# Nanobody substitutions against an HPr family phosphocarrier protein

The target is an HPr family phosphocarrier protein from Eubacteriales.

Target sequence: MIEIQVKINSTEEALRIVKEADKLDNDVDFMNGRVMVDAKSVIGVLSSDFSKPCKIVLLAERSDPGVETFIQTIQDNILKMEDTKR

Starting nanobody, numbered sequentially along the chain: DVQLVESGGGLVQPGGSLRLSCAASGRNFRDLPFGWFRQAPGKAREFVVAINRGGVTADAVSLEGRFTISRDNAKNTVYLQINSLRPEDTAVYYCASLGDSPSFDLEDPESYGYWGQGTLVTVSS

The predicted pose of the binder on its target:
């Protein structure tokens, strides 16, 4: 499980995260405080409050297909990352 | 390896401003997050402000926005602008760059693998 704290500064950045998450076979959750939505859901993510940092919960191992690419694509938005084995 | 050299420290009066510089070399500067930390005499090293590779910043809330980080990718240089200086800002200021660990927190000094030697800022009337 990989937990990523991101700061999203525009709708364009949010849509990029959704698009890149949708390429993964893994489950990807998007958290805004106590609210959790599917990170692959455009409506869910865009309905979130971006004024504060948000969290992406990626139910994957770093070695899973596409995961490293996903992290690299969003790297410019990352403030904290925690790689926890389940 | 990353090499970091701070400069711009000195003696300033309360209410003044100071700009510190951190020259970075060794790795592709554009790919590196950077942080500024400080250590006052007899105290633990504390987080001041950080900037990720995309220019997104995080700062210590207790410092009330008086500290601003910026980066100049063309000059391989990171800056710390310090405004409204107070005597309690007296410390050695360190520039740091993120280590190679897959887990990191830009506010956590243990996430940083490369450190400068520090530059002293003294604030006195």
């Amino acid at each position: 499980m990989i937990e990523i704290q991101v700061k999203i500064n525009s709708t364009e950045e949010a849509l990029r995260i959704v698009k890149e998450a949708d390429k993964l076979d893994n489950d990807v959750d998007f958290m805004n405080g106590r609210v959790m939505v599917d990170a692959k859901s455009v409506i869910g993510v865009l309905s979130s409050d971006f004024s504060k940092p948000c969290k992406i919960v990626l139910l994957a191992e770093r070695s899973d297909p596409g995961v490293e690419t996903f992290i690299q694509t969003i790297q410019d938005n990352i403030l904290k990352m925690e790689d926890t084995k389940r | 390896d990353v090499q970091l050299v701070e400069s711009g420290g000195g003696l300033v009066q309360p209410g003044g401003s100071l700009r510190l510089s951190c020259a970075a070399s060794g790795r592709n500067f554009r790919d590196l997050p950077f942080g500024w930390f400080r250590q006052a005499p007899g105290k633990a090293r504390e987080f001041v402000v950080a900037i990720n590779r995309g220019g997104v910043t995080a700062d210590a809330v207790s410092l009330e926005g008086r500290f601003t980080i910026s980066r100049d990718n063309a000059k391989n240089t990171v800056y710390l602008q310090i405004n409204s200086l107070r005597p309690e800002d007296t410390a050695v200021y360190y520039c740091a760059s993120l280590g190679d660990s897959p887990s990191f927190d830009l506010e956590d000094p243990e996430s940083y693998g490369y450190w400068g030697q520090g530059t002293l800022v003294t604030v006195s009337s």

All structures and binding changes here are computed predictions, not laboratory measurements.

## CDR3 along target residues 78 to 81

Step 1. With F104Y/L106I introduced into the starting design, predicted affinity for the target falls. In the binder's CDR3, F104 rests against target I78, K80 and M81, and L106 against target L79. Their backbones also hydrogen-bond to the target backbone, at M81 and L79 respectively, much as neighbouring strands pair. The variant adds a ring hydroxyl and moves an aliphatic branch closer to the backbone, but the model cannot place it reliably, so neither change can be singled out. The starting design remains the running best.

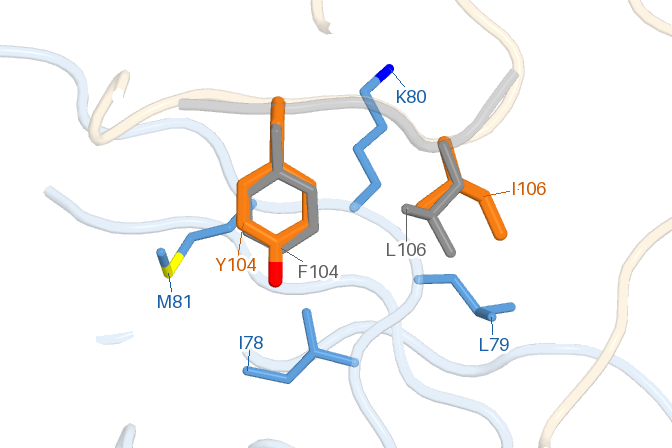
F104Y/L106I beside target I78, L79, K80 and M81, with old side chains in gray, new ones in orange and target residues in blue. Dashes in these pictures mark polar contacts in a single prediction; the description keeps to bonds found in a majority of the models.

Step 2. In the presence of F104M, modelled binding appears diminished. Methionine is hydrophobic but flexible, and it lacks the flat face that the phenyl ring presents to target I78, K80 and M81. No dependable complex emerges, which suggests that hydrophobicity alone is not enough here.

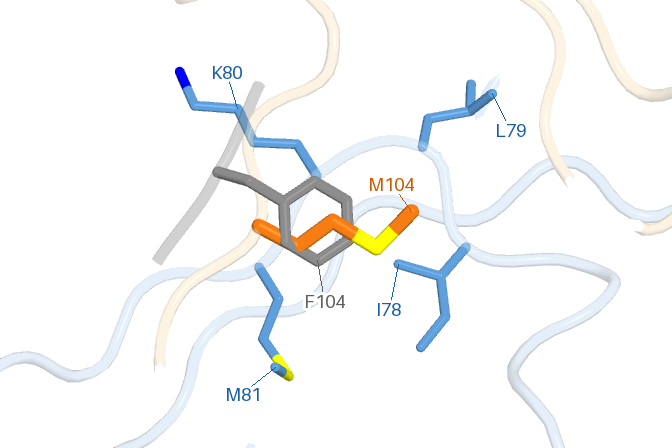
F104M beside target I78, L79, K80 and M81.

Step 3. Per the prediction, G54L/F104L/L106F appears to compromise binding. Binder G54, in CDR2, only grazes target D76, and leucine puts a nonpolar group near that charge. In CDR3, the aromatic and aliphatic side chains trade places along the target strand. The variant's placement is uncertain, and any of the three substitutions could be responsible.

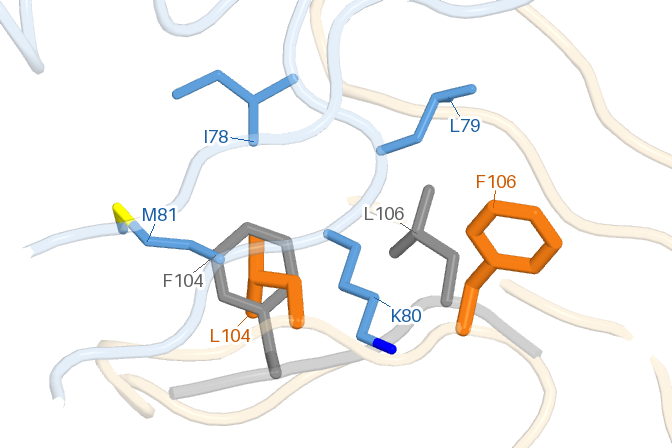
F104L/L106F overlaid on the earlier design's pose, with target I78, L79, K80 and M81.

Step 4. D31L/P102L/F104N is, by computation, probably a worse binder. Binder D31, in CDR1, has no lasting contact with the target, and P102 only brushes target R62 and M81. F104N replaces a well-packed ring with a small polar amide, making it a plausible cause, though it is not isolated and there is no trustworthy pose to inspect.

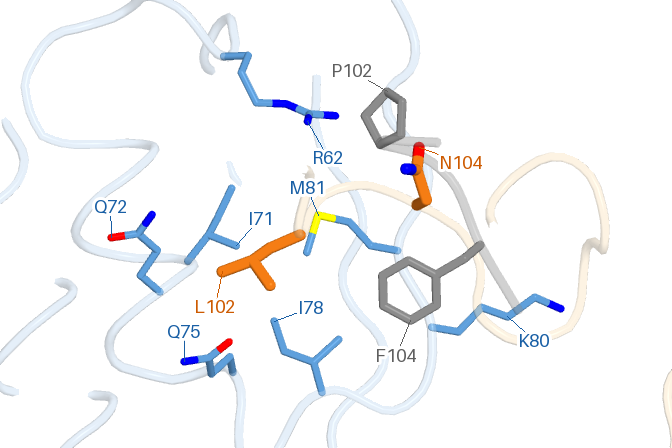
P102L/F104N among target residues including R62, I71, I78, K80 and M81.

## CDR3 and target residues 80 to 83

Step 5. With P102R introduced, predicted affinity holds steady. Where proline lightly touches target R62 and M81, arginine lies against target D83 and forms a salt bridge with it. The cost of ordering and desolvating a long charged side chain may cancel the gain. The substitution is not carried forward.

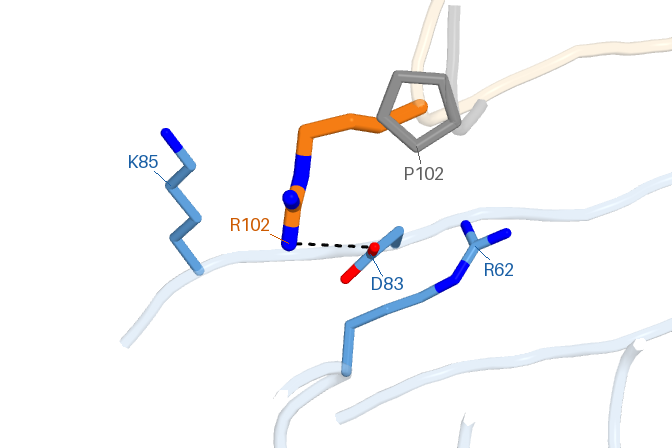
P102R with target R62, D83 and K85.

Step 6. In the presence of D105L, computed binding appears weaker. Binder D105 sits against target K80 and pairs with its positive charge. Leucine is similarly branched but uncharged, and the variant has no reliable placement. Loss of the salt bridge is the likely reason.

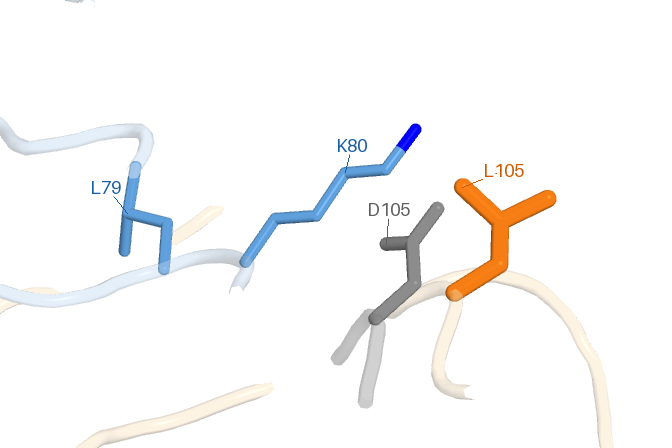
D105L overlaid on the earlier design's pose, with target L79 and K80.

Step 7. Per the model, F104L appears to compromise binding. The ring's contacts with target I78, K80 and M81 give way to an uncertain pose. This substitution from step 3 is therefore harmful by itself, perhaps because leucine, like methionine, cannot cover the surface that an aromatic ring does.

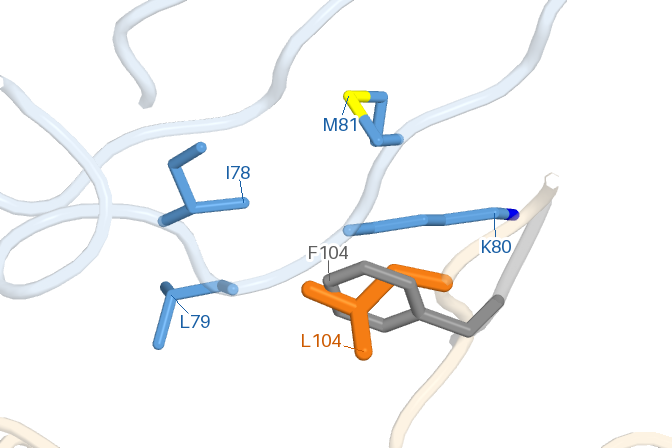
F104L beside target I78, L79, K80 and M81.

Step 8. For S103V, the prediction is probably a worse binder. Binder S103 hydrogen-bonds to the backbone of target D83. A valine side chain cannot make that bond and adds bulk near the acidic end of the target strand. Either could matter, but the variant is not placed well enough to tell.

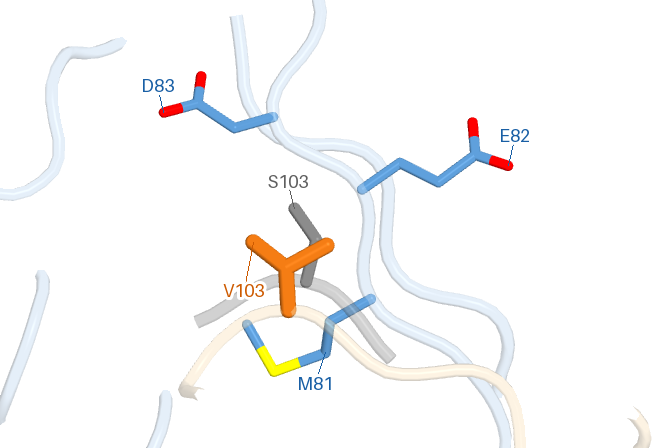
S103V with target M81, E82 and D83.

## CDR2 at the target helix, and CDR3 near target D83

Step 9. With R53V/G54R introduced, expected affinity drops. Binder R53 lies against target Q75 and D76 in a helix, hydrogen-bonding to the first and forming a salt bridge with the second. Moving the arginine one position along, onto a glycine that barely reaches target D76, yields no convincing complex. The cost could come from losing R53 or from crowding the loop at position 54. The starting design is still the running best.

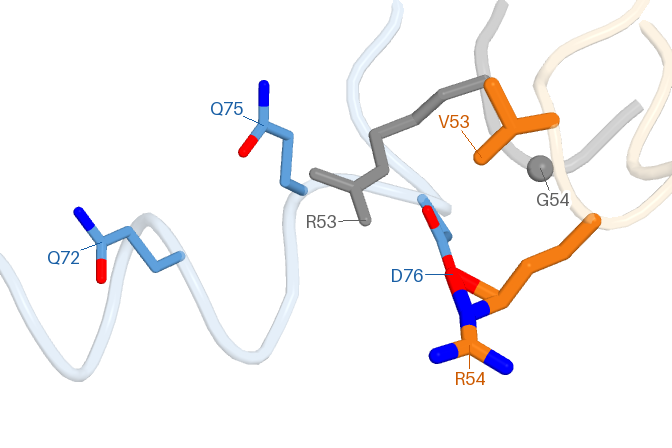
R53V/G54R with target Q72, Q75 and D76.

Step 10. In the presence of N52T/S103E, modelled binding appears greatly enhanced. Binder N52 hydrogen-bonds to the backbones of target D76 and I78, whereas threonine keeps the D76 bond and leans on target N77. Nearby, binder R53 and G54 gain backbone-to-backbone hydrogen bonds with target D76, and binder V56 also meets target N77.

In CDR3, E103 trades serine's hydrogen bond for packing against target E82 and D83, despite their like charges. A closer seating of CDR2 may explain the gain, but neither substitution is tested alone. Both enter the running best.

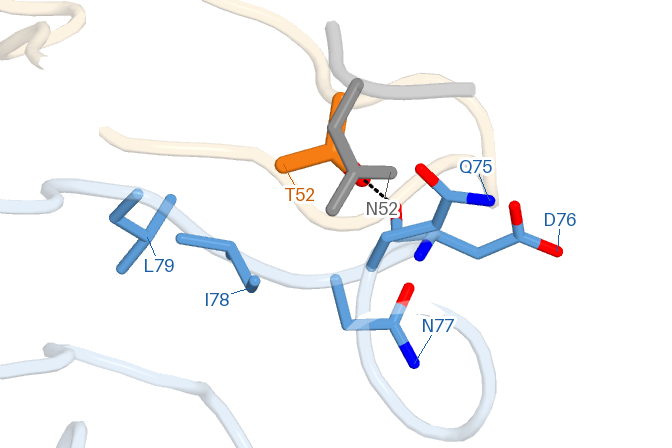
N52T with target Q75, D76, N77, I78 and L79.

Step 11. Per the prediction, P102F appears to boost binding. Proline hardly reaches target R62 and M81, while phenylalanine settles against target I2, R62, I71, M81 and D83. The ring seems to fill a partly hydrophobic patch that proline leaves open. Given the neutral result for arginine in step 5, covering this patch may be worth more than adding a charge pair. P102F joins the running best.

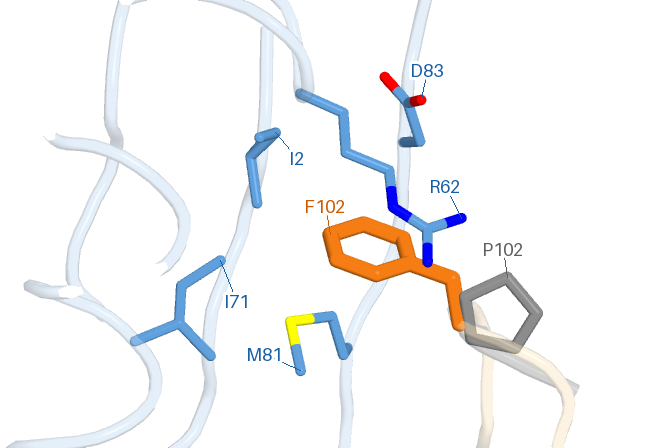
P102F among target I2, R62, I71, M81 and D83.

## Binder positions 56, 58 and 104

Step 12. V56G/F104L is, by computation, probably a far worse binder. Binder V56 contacts target K7 and N77, and F104 here spans target I78, L79, K80 and M81. Glycine removes the valine side chain and loosens the loop, while leucine repeats a change already unfavorable alone. The model finds no reliable arrangement, and the share due to V56G is unknown.

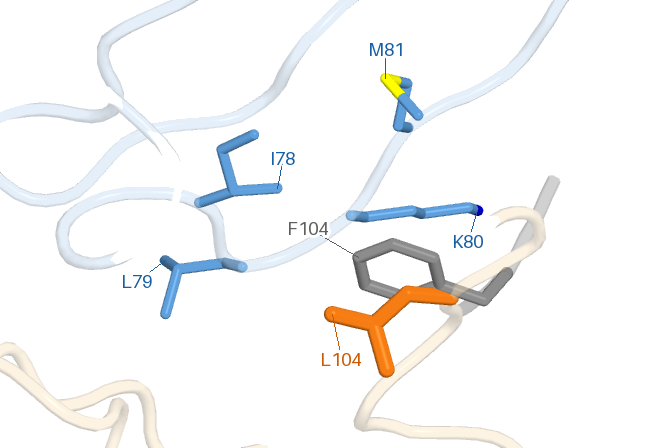
F104L with target I78, L79, K80 and M81.

Step 13. With F104P introduced, predicted affinity falls sharply. Proline removes the aromatic ring, restricts the backbone and has no amide hydrogen to donate. It probably disrupts both the packing and the main-chain pairing with target M81, although no dependable pose is available to confirm this.

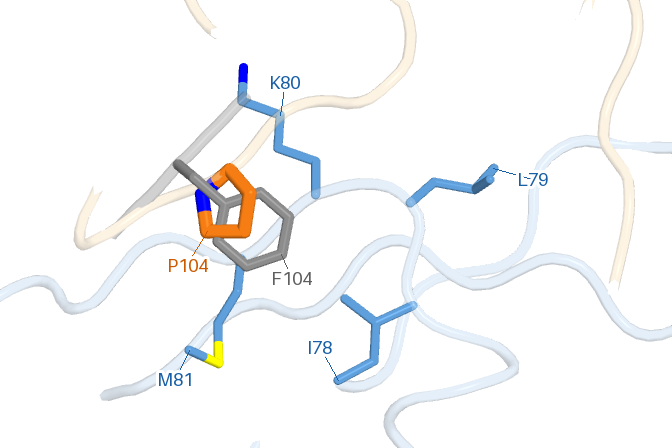
F104P with target I78, L79, K80 and M81.

Step 14. In the presence of A58L, modelled binding appears diminished. Neither alanine nor leucine at this CDR2 position makes a persistent contact with the target, so the contacts do not explain the loss. The running best still carries only N52T/P102F/S103E.

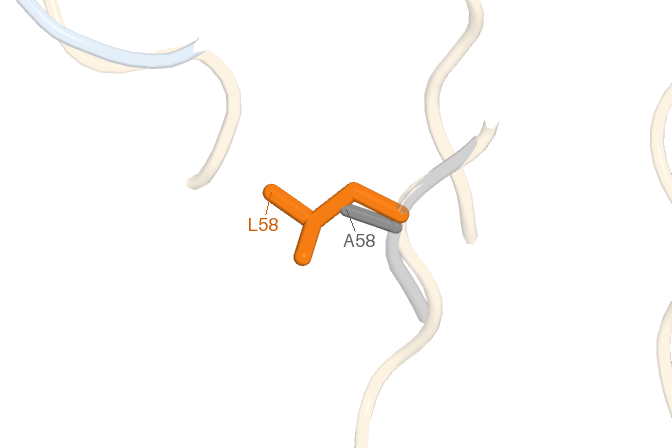
A58L in the binder, with no target residue close enough to be drawn.

## CDR2 around target D76

Step 15. Per the model, T52Q/R53T/E110S appears to boost binding. Threonine's contacts with target D76, N77 and L79 give way to those of the longer Q52, which hydrogen-bonds to the backbones of target Q75 and I78 and rests on D76. Binder T53 only skims target Q75 and D76, so arginine's salt bridge is gone. Binder position 110 has no stable target contact before or after.

Binder G54 loses its bond to the backbone of target D76, and V56 leaves target N77. Instead, the backbones of binder G54, G55 and V56 all hydrogen-bond to target D76, apparently cradling its carboxylate. That may more than repay the lost salt bridge, though no single substitution can take the credit. All three enter the running best.

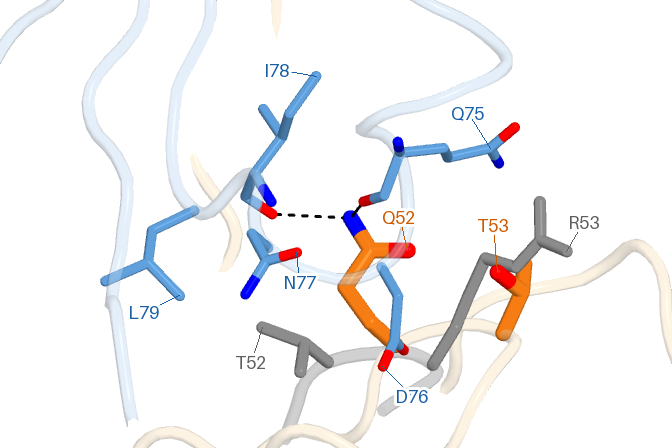
T52Q/R53T with target Q75, D76, N77, I78 and L79.

Step 16. For Q52N, the prediction is probably a far worse binder. Asparagine, one methylene shorter, bonds to the backbones of target D76 and I78, as in the starting design, and no longer to Q75. Binder T53 gains a hydrogen bond to target D76, but G55 and V56 lose theirs, and V56 stops packing there. Glutamine's reach seems to set the spacing that lets this loop close around the aspartate. Q52 stays.

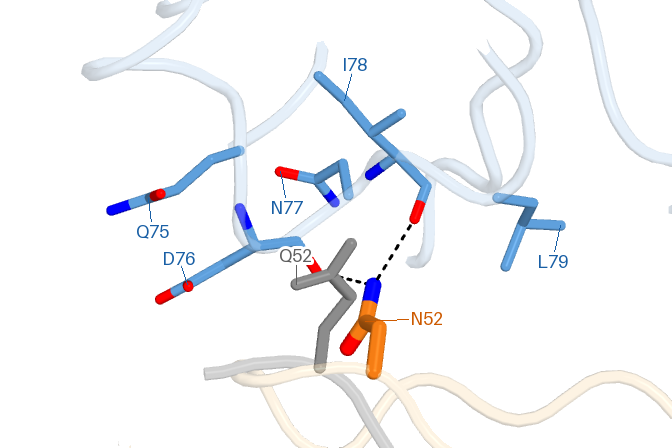
Q52N with target Q75, D76, N77, I78 and L79.

## The CDR3 pairing with target L79 and M81

Step 17. With F104Y introduced, predicted affinity is about unchanged. Tyrosine keeps the packing against target I78 and M81 and the backbone bond to M81. The contact with target K80 drops out, while binder Q52 gains one with target Q75. The tolerance supports a need for an aromatic ring here. It also points toward L106I as the problem in step 1, though the surrounding design has since changed. The running best keeps F104.

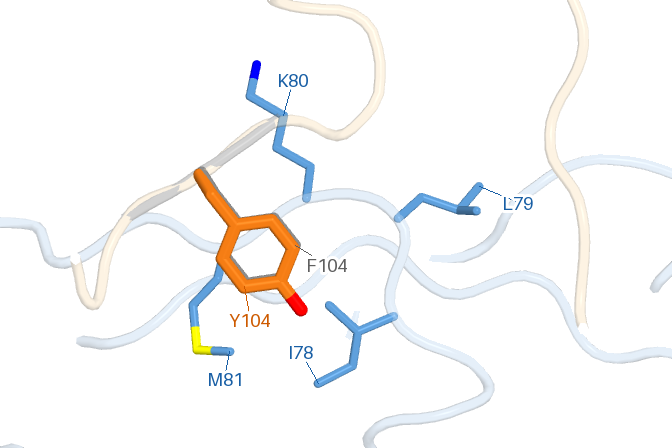
F104Y beside target I78, L79, K80 and M81.

Step 18. In the presence of V56S/F104L/L106V, computed binding appears greatly diminished. Each substitution shrinks a side chain that packs against the target: binder V56 on target K7 and D76, F104 on target I78, K80 and M81, and L106 on target L79. The variant cannot be placed with confidence. F104L is unfavorable alone, so the result says little about the other two.

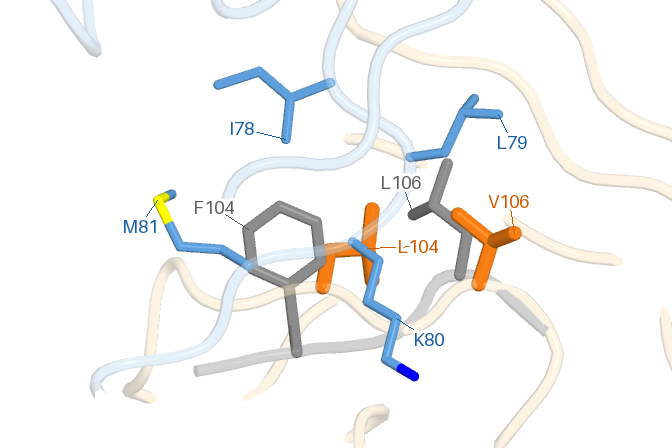
F104L/L106V overlaid on the earlier design's pose, with target I78, L79, K80 and M81.

## The whole interface

The overall best is the design from step 15, which differs from the start by N52Q/R53T/P102F/S103E/E110S. It is predicted to bind far better than the starting nanobody, and its interface is modelled with confidence.

Final sequence: DVQLVESGGGLVQPGGSLRLSCAASGRNFRDLPFGWFRQAPGKAREFVVAIQTGGVTADAVSLEGRFTISRDNAKNTVYLQINSLRPEDTAVYYCASLGDSFEFDLEDPSSYGYWGQGTLVTVSS

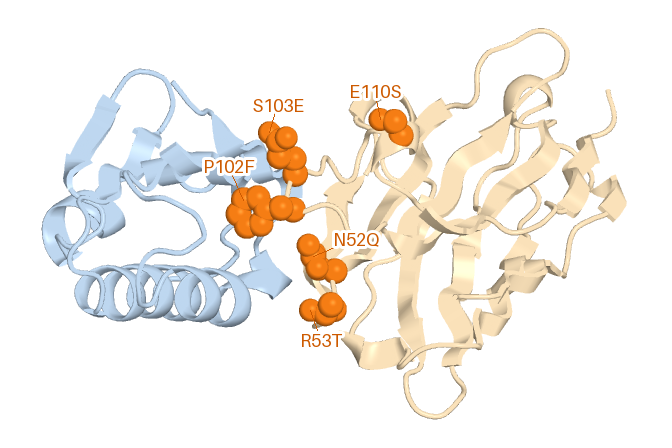
The final complex, with the target in pale blue, the binder in pale orange and the side chains that differ from the start as orange spheres.

In CDR3, the predictions favor backbone pairing with target L79 and M81, supported by aromatic side chains. Binder position 104 does best with phenylalanine, with tyrosine about equal in the final design, and F102 covers the patch around target I2, I71 and M81. An acidic D105 suits target K80. Binder L106 is best kept against target L79, although it is never varied alone. Binder E103 fits beside target E82 and D83 and, in the final complex, hydrogen-bonds to the D83 backbone.

In CDR2, the predictions favor glutamine at 52, reaching the backbones of target Q75 and I78, with the main chain of binder G54, G55 and V56 gathered around target D76. Binder V56 and the T57 backbone also engage target K7. With this arrangement, arginine at 53 is not required.

The predictions argue against non-aromatic residues at binder position 104, shortening Q52 to asparagine, and the nonpolar substitutions S103V, D105L and A58L. A new salt bridge, as with P102R, does not by itself ensure stronger predicted binding.